User: My target is a VapC family toxin from a type II toxin-antitoxin system in Cyanobacteriota.

Target sequence: MTSSPQAHRRRNGPRDPGRRVISLPPYVDTCILLSLLVGDHGFTAAETWLSKQDKQPIWISHWVLLELAGVISRNQRRGDFSAVFAVNLRNELEEFRSQTLSLIEPRANHFMQARRWLDHHDALKLRSGDALHLAIAKHQNLKLITADRQLANAAEFVGCPFELI

Starting 72-residue minibinder: GLSIERLAMIIRFHKIIIRMAKAYLADVQNSPRANGRRGRRIKARFREVLRILYRKLAEFQIAYAEAKRAAQ

Backbone model:
């Protein structure tokens, strides 16, 4: 179920003299995990972000896992990854996921929301996969973490909390 | 300061990432293109990535030890 900003439950304890704000749990898109894996120029930002995470769970979705599987498959076909390494990498990614990440199953309402943005808000310049990330993060009341400026701009437009790293 | 539990989790994360980076570097080193321009560039990049990761791991391990002492 969705934890909506106004409905899910009171989360905060009693008010003290200052206001208390609860930070939303992060939803990490595929590009962040890929930067950690392949050590591209986004590596330092991704590692720094990961090292600062509080006690909240770090979320991904099955869509992230499918995109990563596509990356591994393409690199194996191109000869950039050996077959042995590809197997090892899949196993290591599953260990990392199972021990450190929480997993969301994409649902029909996520796809329908993504399609509505693509059909009615062409100015956002969203790719379909990015629209799905955004729909999951927004509907699940999560903070979208991305290195993609177009996705961050779309998150701002639709009112989805985000961090561009 | 980070809690003892958060520091332990961060240390675990870095150990996993280090293991993956070492495996990828080894795979590149064993490839037919290991000594071409792309292979040399990837090896140089991952050696730098590993250097950063080991430095960060050591820093967090020190912070962890300090946090444990402070909790006594």
């Amino acid at each position: 179920m969705t934890s909506s900003p106004q409905a899910h439950r009171r989360r905060n304890g009693p008010r003290d003299p200052g206001r208390r704000v609860i930070s939303l749990p992060p939803y990490v898109d595929t590009c962040i995990l890929l930067s950690l894996l392949v050590g591209d120029h986004g590596f330092t930002a991704a590692e720094t972000w990961l090292s600062k995470q509080d006690k909240q769970p770090i979320w991904i979705s099955h869509w992230v896992l499918l995109e990563l599987a596509g990356v591994i498959s393409r690199n194996q076909r191109r000869g950039d990854f050996s077959a042995v390494f590809a197997v090892n990498l899949r196993n290591e990614l599953e260990e990392f996921r199972s021990q450190t990440l929480s997993l969301i199953e994409p649902r029909a309402n996520h796809f329908m929301q993504a399609r509505r943005w693509l059909d009615h808000h062409d100015a956002l310049k969203l790719r379909s996969g990015d629209a799905l990330h955004l729909a999951i993060a927004k509907h699940q009341n999560l903070k979208l973490i991305t290195a993609d400026r177009q996705l961050a701009n779309a998150a701002e437009f639709v009112g989805c909390p985000f961090e561009l790293i | 300061g980070l809690s003892i539990e958060r520091l332990a989790m961060i240390i675990r994360f870095h150990k996993i990432i280090i293991r993956m980076a070492k495996a990828y570097l080894a795979d590149v080193q064993n490839s037919p293109r290991a000594n071409g321009r792309r292979g040399r560039r990837i090896k140089a990049r991952f050696r730098e990535v590993l250097r950063i990761l080991y430095r960060k791991l050591a820093e967090f391990q020190i912070a962890y030890a300090e946090a444990k002492r402070a909790a006594q």

Where does the binder sit?

Advisor: Its two helices cover a mostly helical site, where the target's hydrophobic L37, F43, F85, L89 and F96 lie among the acidic E47, D54, D80 and E92. All structures and outcomes here are computed, and none is confirmed by experiment. Each trial mutates the best binder so far, called the template.

User: Binder H14 hydrogen-bonds to target E47 and S51, while E59 has no stable contact. Rate H14→K with E59→R: helps, hurts, or neutral?

Advisor: Hurts, by prediction. K14 still bonds to S51 and forms a salt bridge with E47, so the contacts offer no clear explanation. The start remains the template.

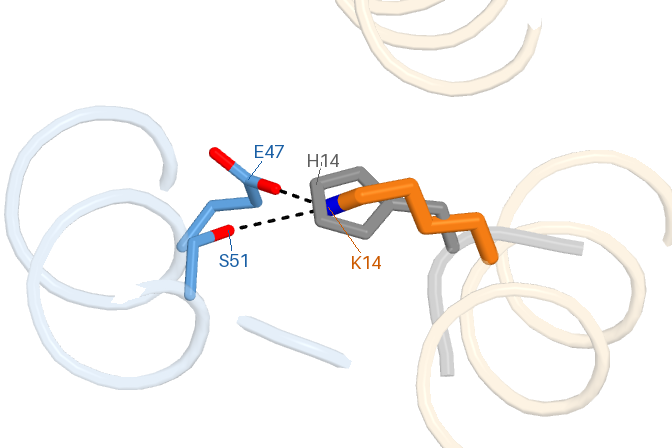
H14→K beside target E47 and S51, with the old side chain gray, the new one orange and target residues blue. Here and below, any dashes link polar atoms that lie close in one sampled model; only those that persist from model to model count as bonds in the text.

User: Binder I16 rests against target F96, and R45 against G39 and D40. Can you assess whether I16→R with R45→S makes a better or a worse binder?

Advisor: A worse predicted binder. R16 forms salt bridges with target E92 and E95 but leaves F96, and S45 only grazes target H41. The new charge pairs may not repay the lost packing.

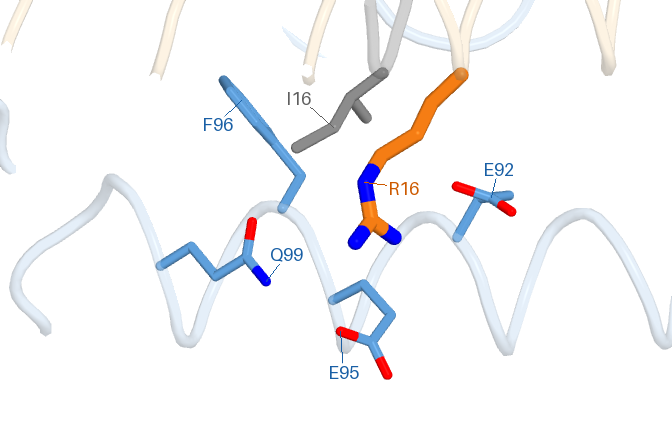
I16→R with target E92, E95 and F96.

User: Binder M20 touches target E92, and Y24 lies against F81 and F85. Any binding benefit from M20→N with Y24→I?

Advisor: None. It's a predicted liability. N20 hydrogen-bonds to the backbone of target L37, and I24 keeps only F85. A polar group in hydrophobic surroundings could be responsible, as could losing F81.

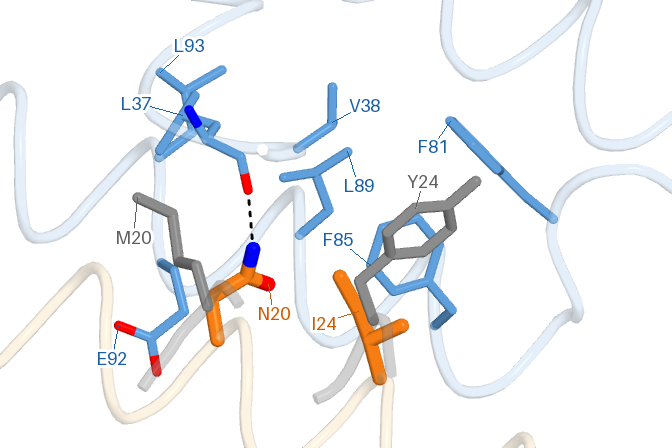
M20→N and Y24→I with target L37, F81, F85 and E92.

User: Binder I10 sits against target S51, and M20 against E92. Rate I10→Q with M20→L as a modification to binding.

Advisor: Beneficial, by a large predicted margin, and this becomes the template. Q10 hydrogen-bonds to the backbone of target L50, while L20 nestles among target L37, F85, L89 and E92. Leucine seems to fit this hydrophobic patch well, though either mutation could supply the gain.

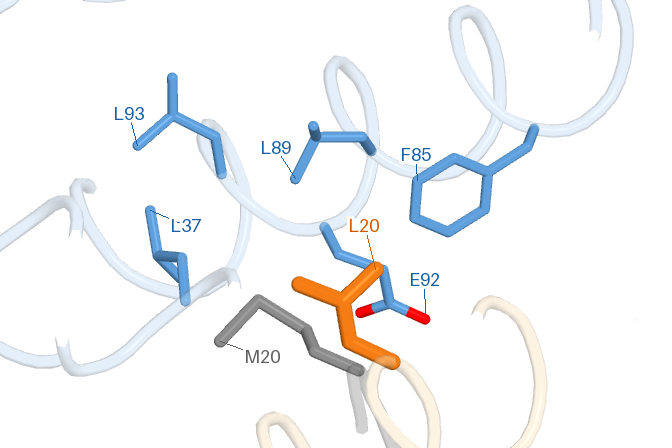
M20→L with target L37, F85, L89 and E92.

User: Binder F46 leans on target V38 and G39. Would swapping the template for the F46→L variant improve our hit?

Advisor: Yes, a predicted improvement, and it is carried forward. L46 only brushes those residues, but binder Y24 now reaches V38 and binder V49 reaches G39. The smaller side chain may let its neighbours settle closer.

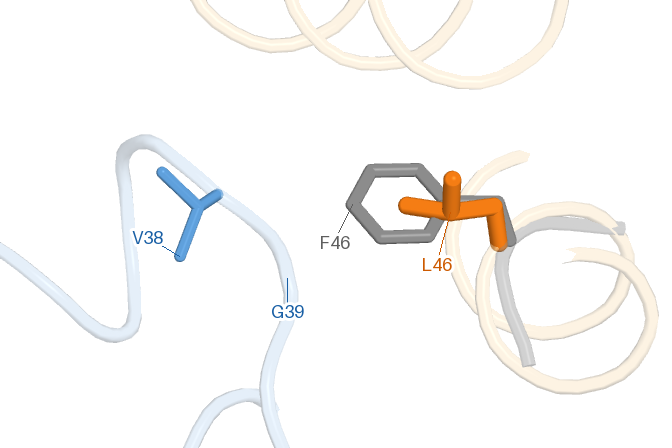
F46→L with target V38 and G39.

User: Binder I52 contacts target F43. Is the I52→Q variant a poorer binder than the template?

Advisor: No, it is predicted to be equivalent, so the template stays. Q52 keeps F43 and hydrogen-bonds to target T44 and E47. Those bonds may merely replace bonds to water.

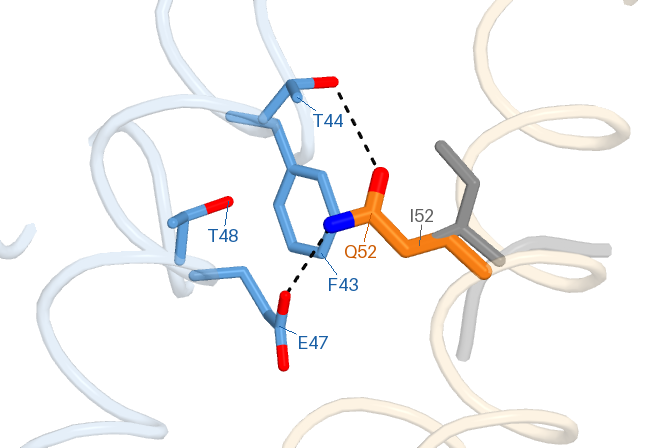
I52→Q with target F43, T44 and E47.

User: Binder M9 lies against target T100. Does M9→E help, hurt, or stay neutral?

Advisor: Neutral in the prediction, and not kept. E9 also lies against T100, a contact that apparently tolerates a charged side chain.

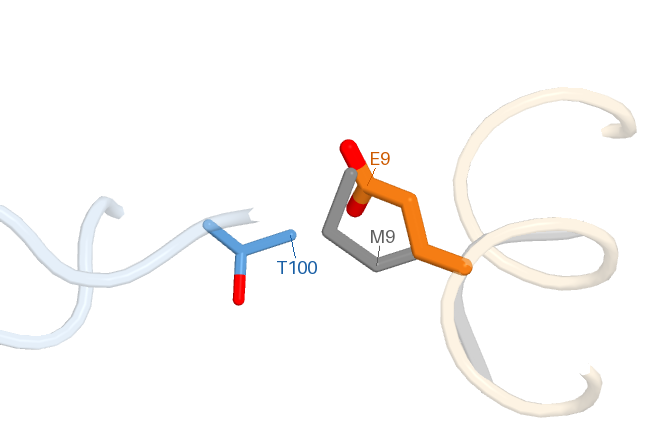
M9→E with target T100.

User: Binder Y24 touches target V38, F81 and F85, while G36, in a loop, has no lasting partner. Would Y24→R with G36→S make a better or a worse binder?

Advisor: Neither; predicted binding stays comparable. R24 keeps F81 and F85 and hydrogen-bonds to the backbone of target D80, while S36 remains free. Arginine's long chain and flat tip can probably stand in for the ring.

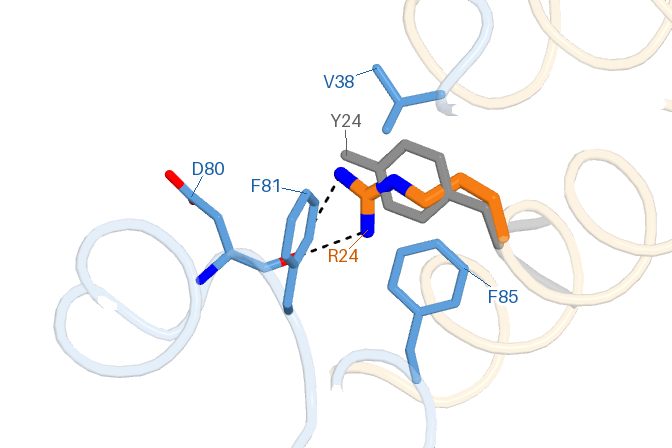
Y24→R with target V38, D80, F81 and F85.

User: Binder M9 touches target T100, and R33 bonds to the G79 backbone and forms a salt bridge with D80. Any binding benefit from M9→K with R33→K?

Advisor: No predicted benefit, no harm. K9 skims T100 and K33 loses both partners, which suggests these contacts contribute little.

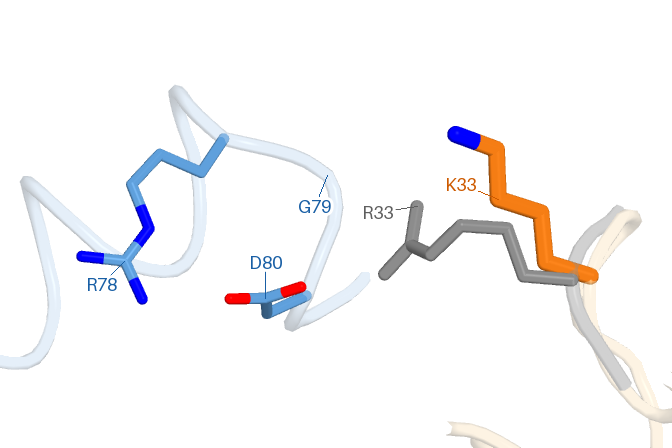
R33→K with target R78, G79 and D80.

User: Binder L2 rests on target D54, and R33 again pairs with G79 and D80. How do you rate L2→Y with R33→T?

Advisor: Most likely neutral, going by the prediction. Y2 grazes target S51, and T33 holds no contact. The salt bridge from the binder's loop again looks dispensable.

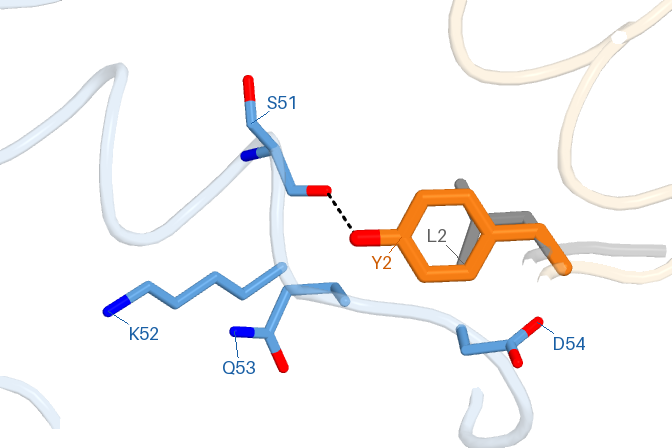
L2→Y with target S51, K52, Q53 and D54.

User: With binder L2 on target D54 and Y24 on V38, F81 and F85, would switching to L2→A with Y24→P improve our hit?

Advisor: No, a large predicted setback. A2 has no stable contact, and P24 retains only F85. Proline is the likelier cause, since it sheds packing and lacks the backbone NH that a helix needs, but it is not tested alone.

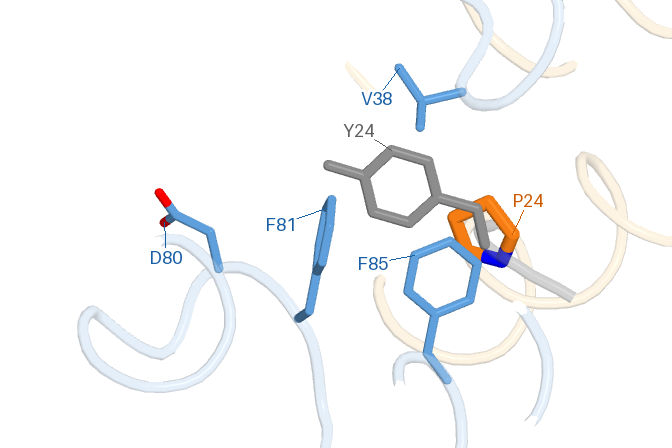
Y24→P with target V38, F81 and F85.

User: Binder I16 touches target E92, E95 and F96, and R19 forms a salt bridge with E92. Is I16→N with R19→F a poorer binder than the template?

Advisor: No, an equivalent one as modelled. N16 hydrogen-bonds to E92, and F19 lies against target N88 and E92. The new contacts may offset the lost ones.

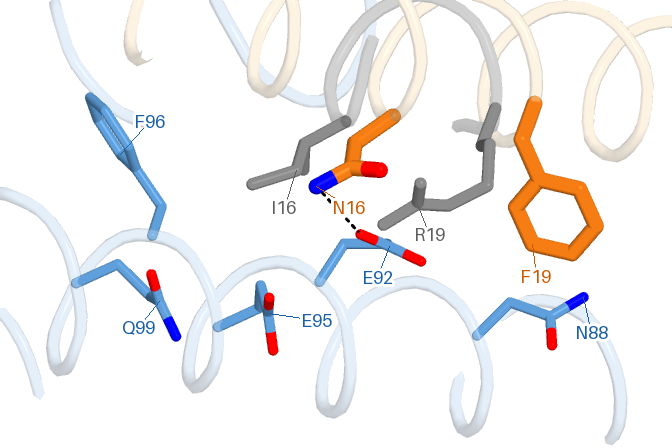
I16→N and R19→F with target N88, E92, E95 and F96.

User: Binder L20 sits among target L37, F85, L89 and E92, and R45 against D40 and H41. Rate L20→V with R45→P: helps, hurts, or neutral?

Advisor: It is predicted to hurt. V20 keeps only L37 and E92, and P45 loses its partners. Valine is probably too short to span the patch, and proline may also disturb the binder's second helix.

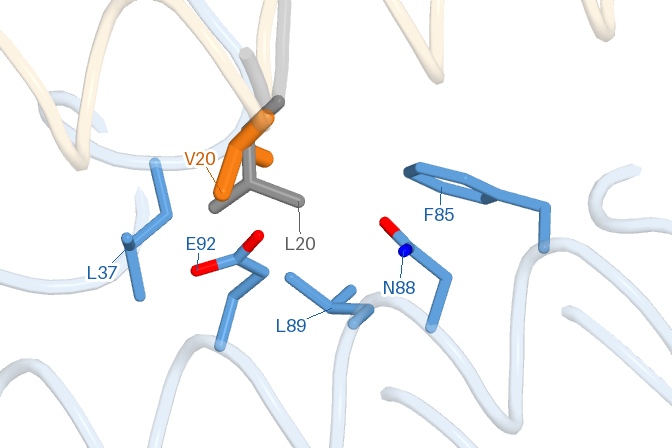
L20→V with target L37, F85, L89 and E92.

User: Binder G1 and S3 only brush target D54. Do you expect G1→K with S3→A to give a better or a worse binder?

Advisor: Neither; it is expected to stay comparable. Neither new residue holds a contact, while binder L2 and E5 engage target K55. This end of the binder seems to rearrange at little cost.

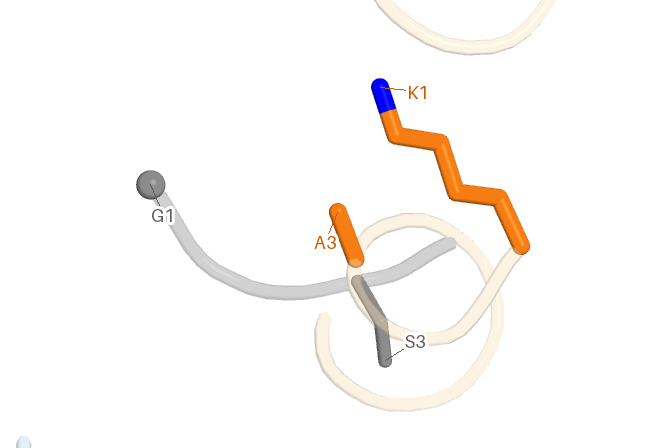
G1→K and S3→A, with the old binder laid onto the new pose and no target residue close enough to draw.

User: Binder Y24 still covers target V38, F81 and F85. Any binding benefit from Y24→R alone?

Advisor: No benefit and no harm is predicted, so tyrosine stays. R24 again lies against F81 and F85 and bonds to the backbone of target D80. Covering both rings may matter more than being aromatic.

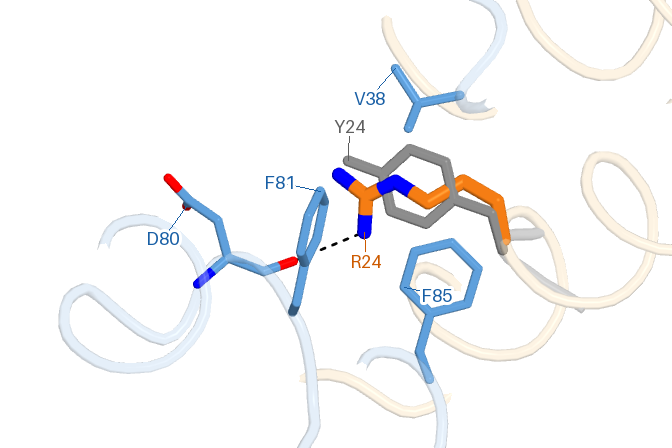
Y24→R alone, with target V38, D80, F81 and F85.

User: Binder L2 and R6 both touch target D54, and R6 hydrogen-bonds to the backbone of D54 and Q56. Rate L2→F with R6→E as a modification.

Advisor: Neutral, most likely, for computed binding. F2 meets target K52 and Q53. E6 sits near the like-charged D54 but bonds to the backbone of target K55, so new contacts may balance the repulsion.

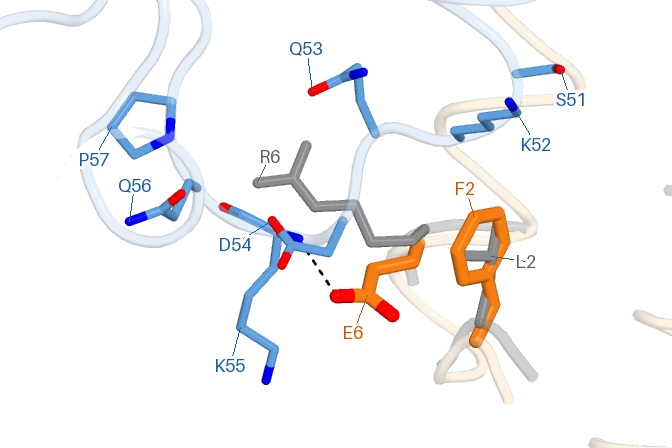
L2→F and R6→E with target K52, Q53, D54 and K55.

User: Binder R6 bonds to the target backbone at D54 and Q56, and F13 lies against target L50, F96 and Q99. Would swapping the template for R6→G with F13→A improve our hit?

Advisor: Yes, a predicted improvement, and it becomes the template. G6 just grazes D54 and A13 keeps only F96, but binder S3 now hydrogen-bonds to D54 and touches target K55. Removing bulk may let this end seat better, though neither mutation can be credited separately.

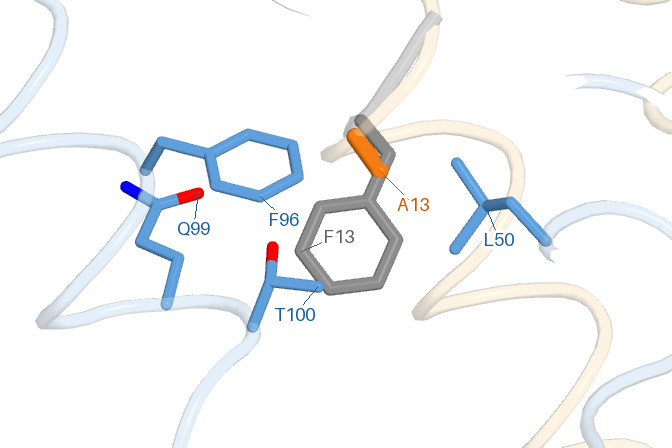
F13→A with target L50, F96, Q99 and T100.

User: Which design ranks best overall?

Advisor: The one carrying R6→G, I10→Q, F13→A, M20→L and F46→L. It is predicted to bind far better than the start, with a confidently modelled interface.

Its sequence: GLSIEGLAMQIRAHKIIIRLAKAYLADVQNSPRANGRRGRRIKARLREVLRILYRKLAEFQIAYAEAKRAAQ

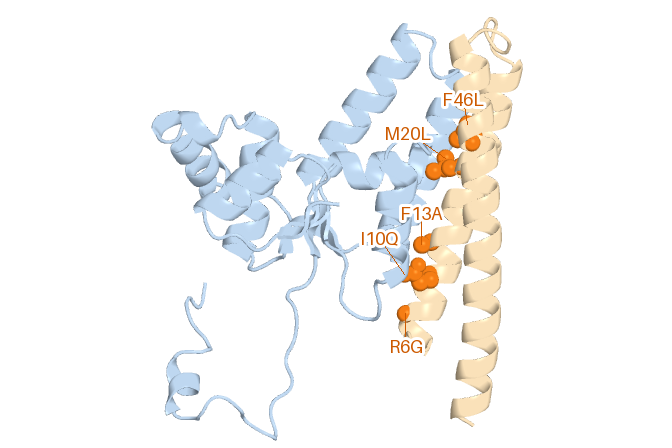
The whole final complex, with the target pale blue, the binder pale orange and side chains that differ from the start as orange spheres.

User: What does this target want from a binder?

Advisor: The predictions favor leucine at binder position 20, against target L37, F85 and L89, together with glutamine at 10 to bond to the target backbone. At binder position 24, they favor a side chain that covers target F81 and F85, such as tyrosine or arginine. Less bulk is preferred elsewhere in the binder: leucine at 46, and glycine at 6 paired with alanine at 13.

The binder's first three residues and loop positions 33 and 36 appear tolerant, and polar replacements at 9 or 52 bring no predicted gain. The predictions argue against proline in the binder's helices, short side chains such as asparagine or valine at 20, and possibly giving up its R45, although each of those warnings rests on paired mutations.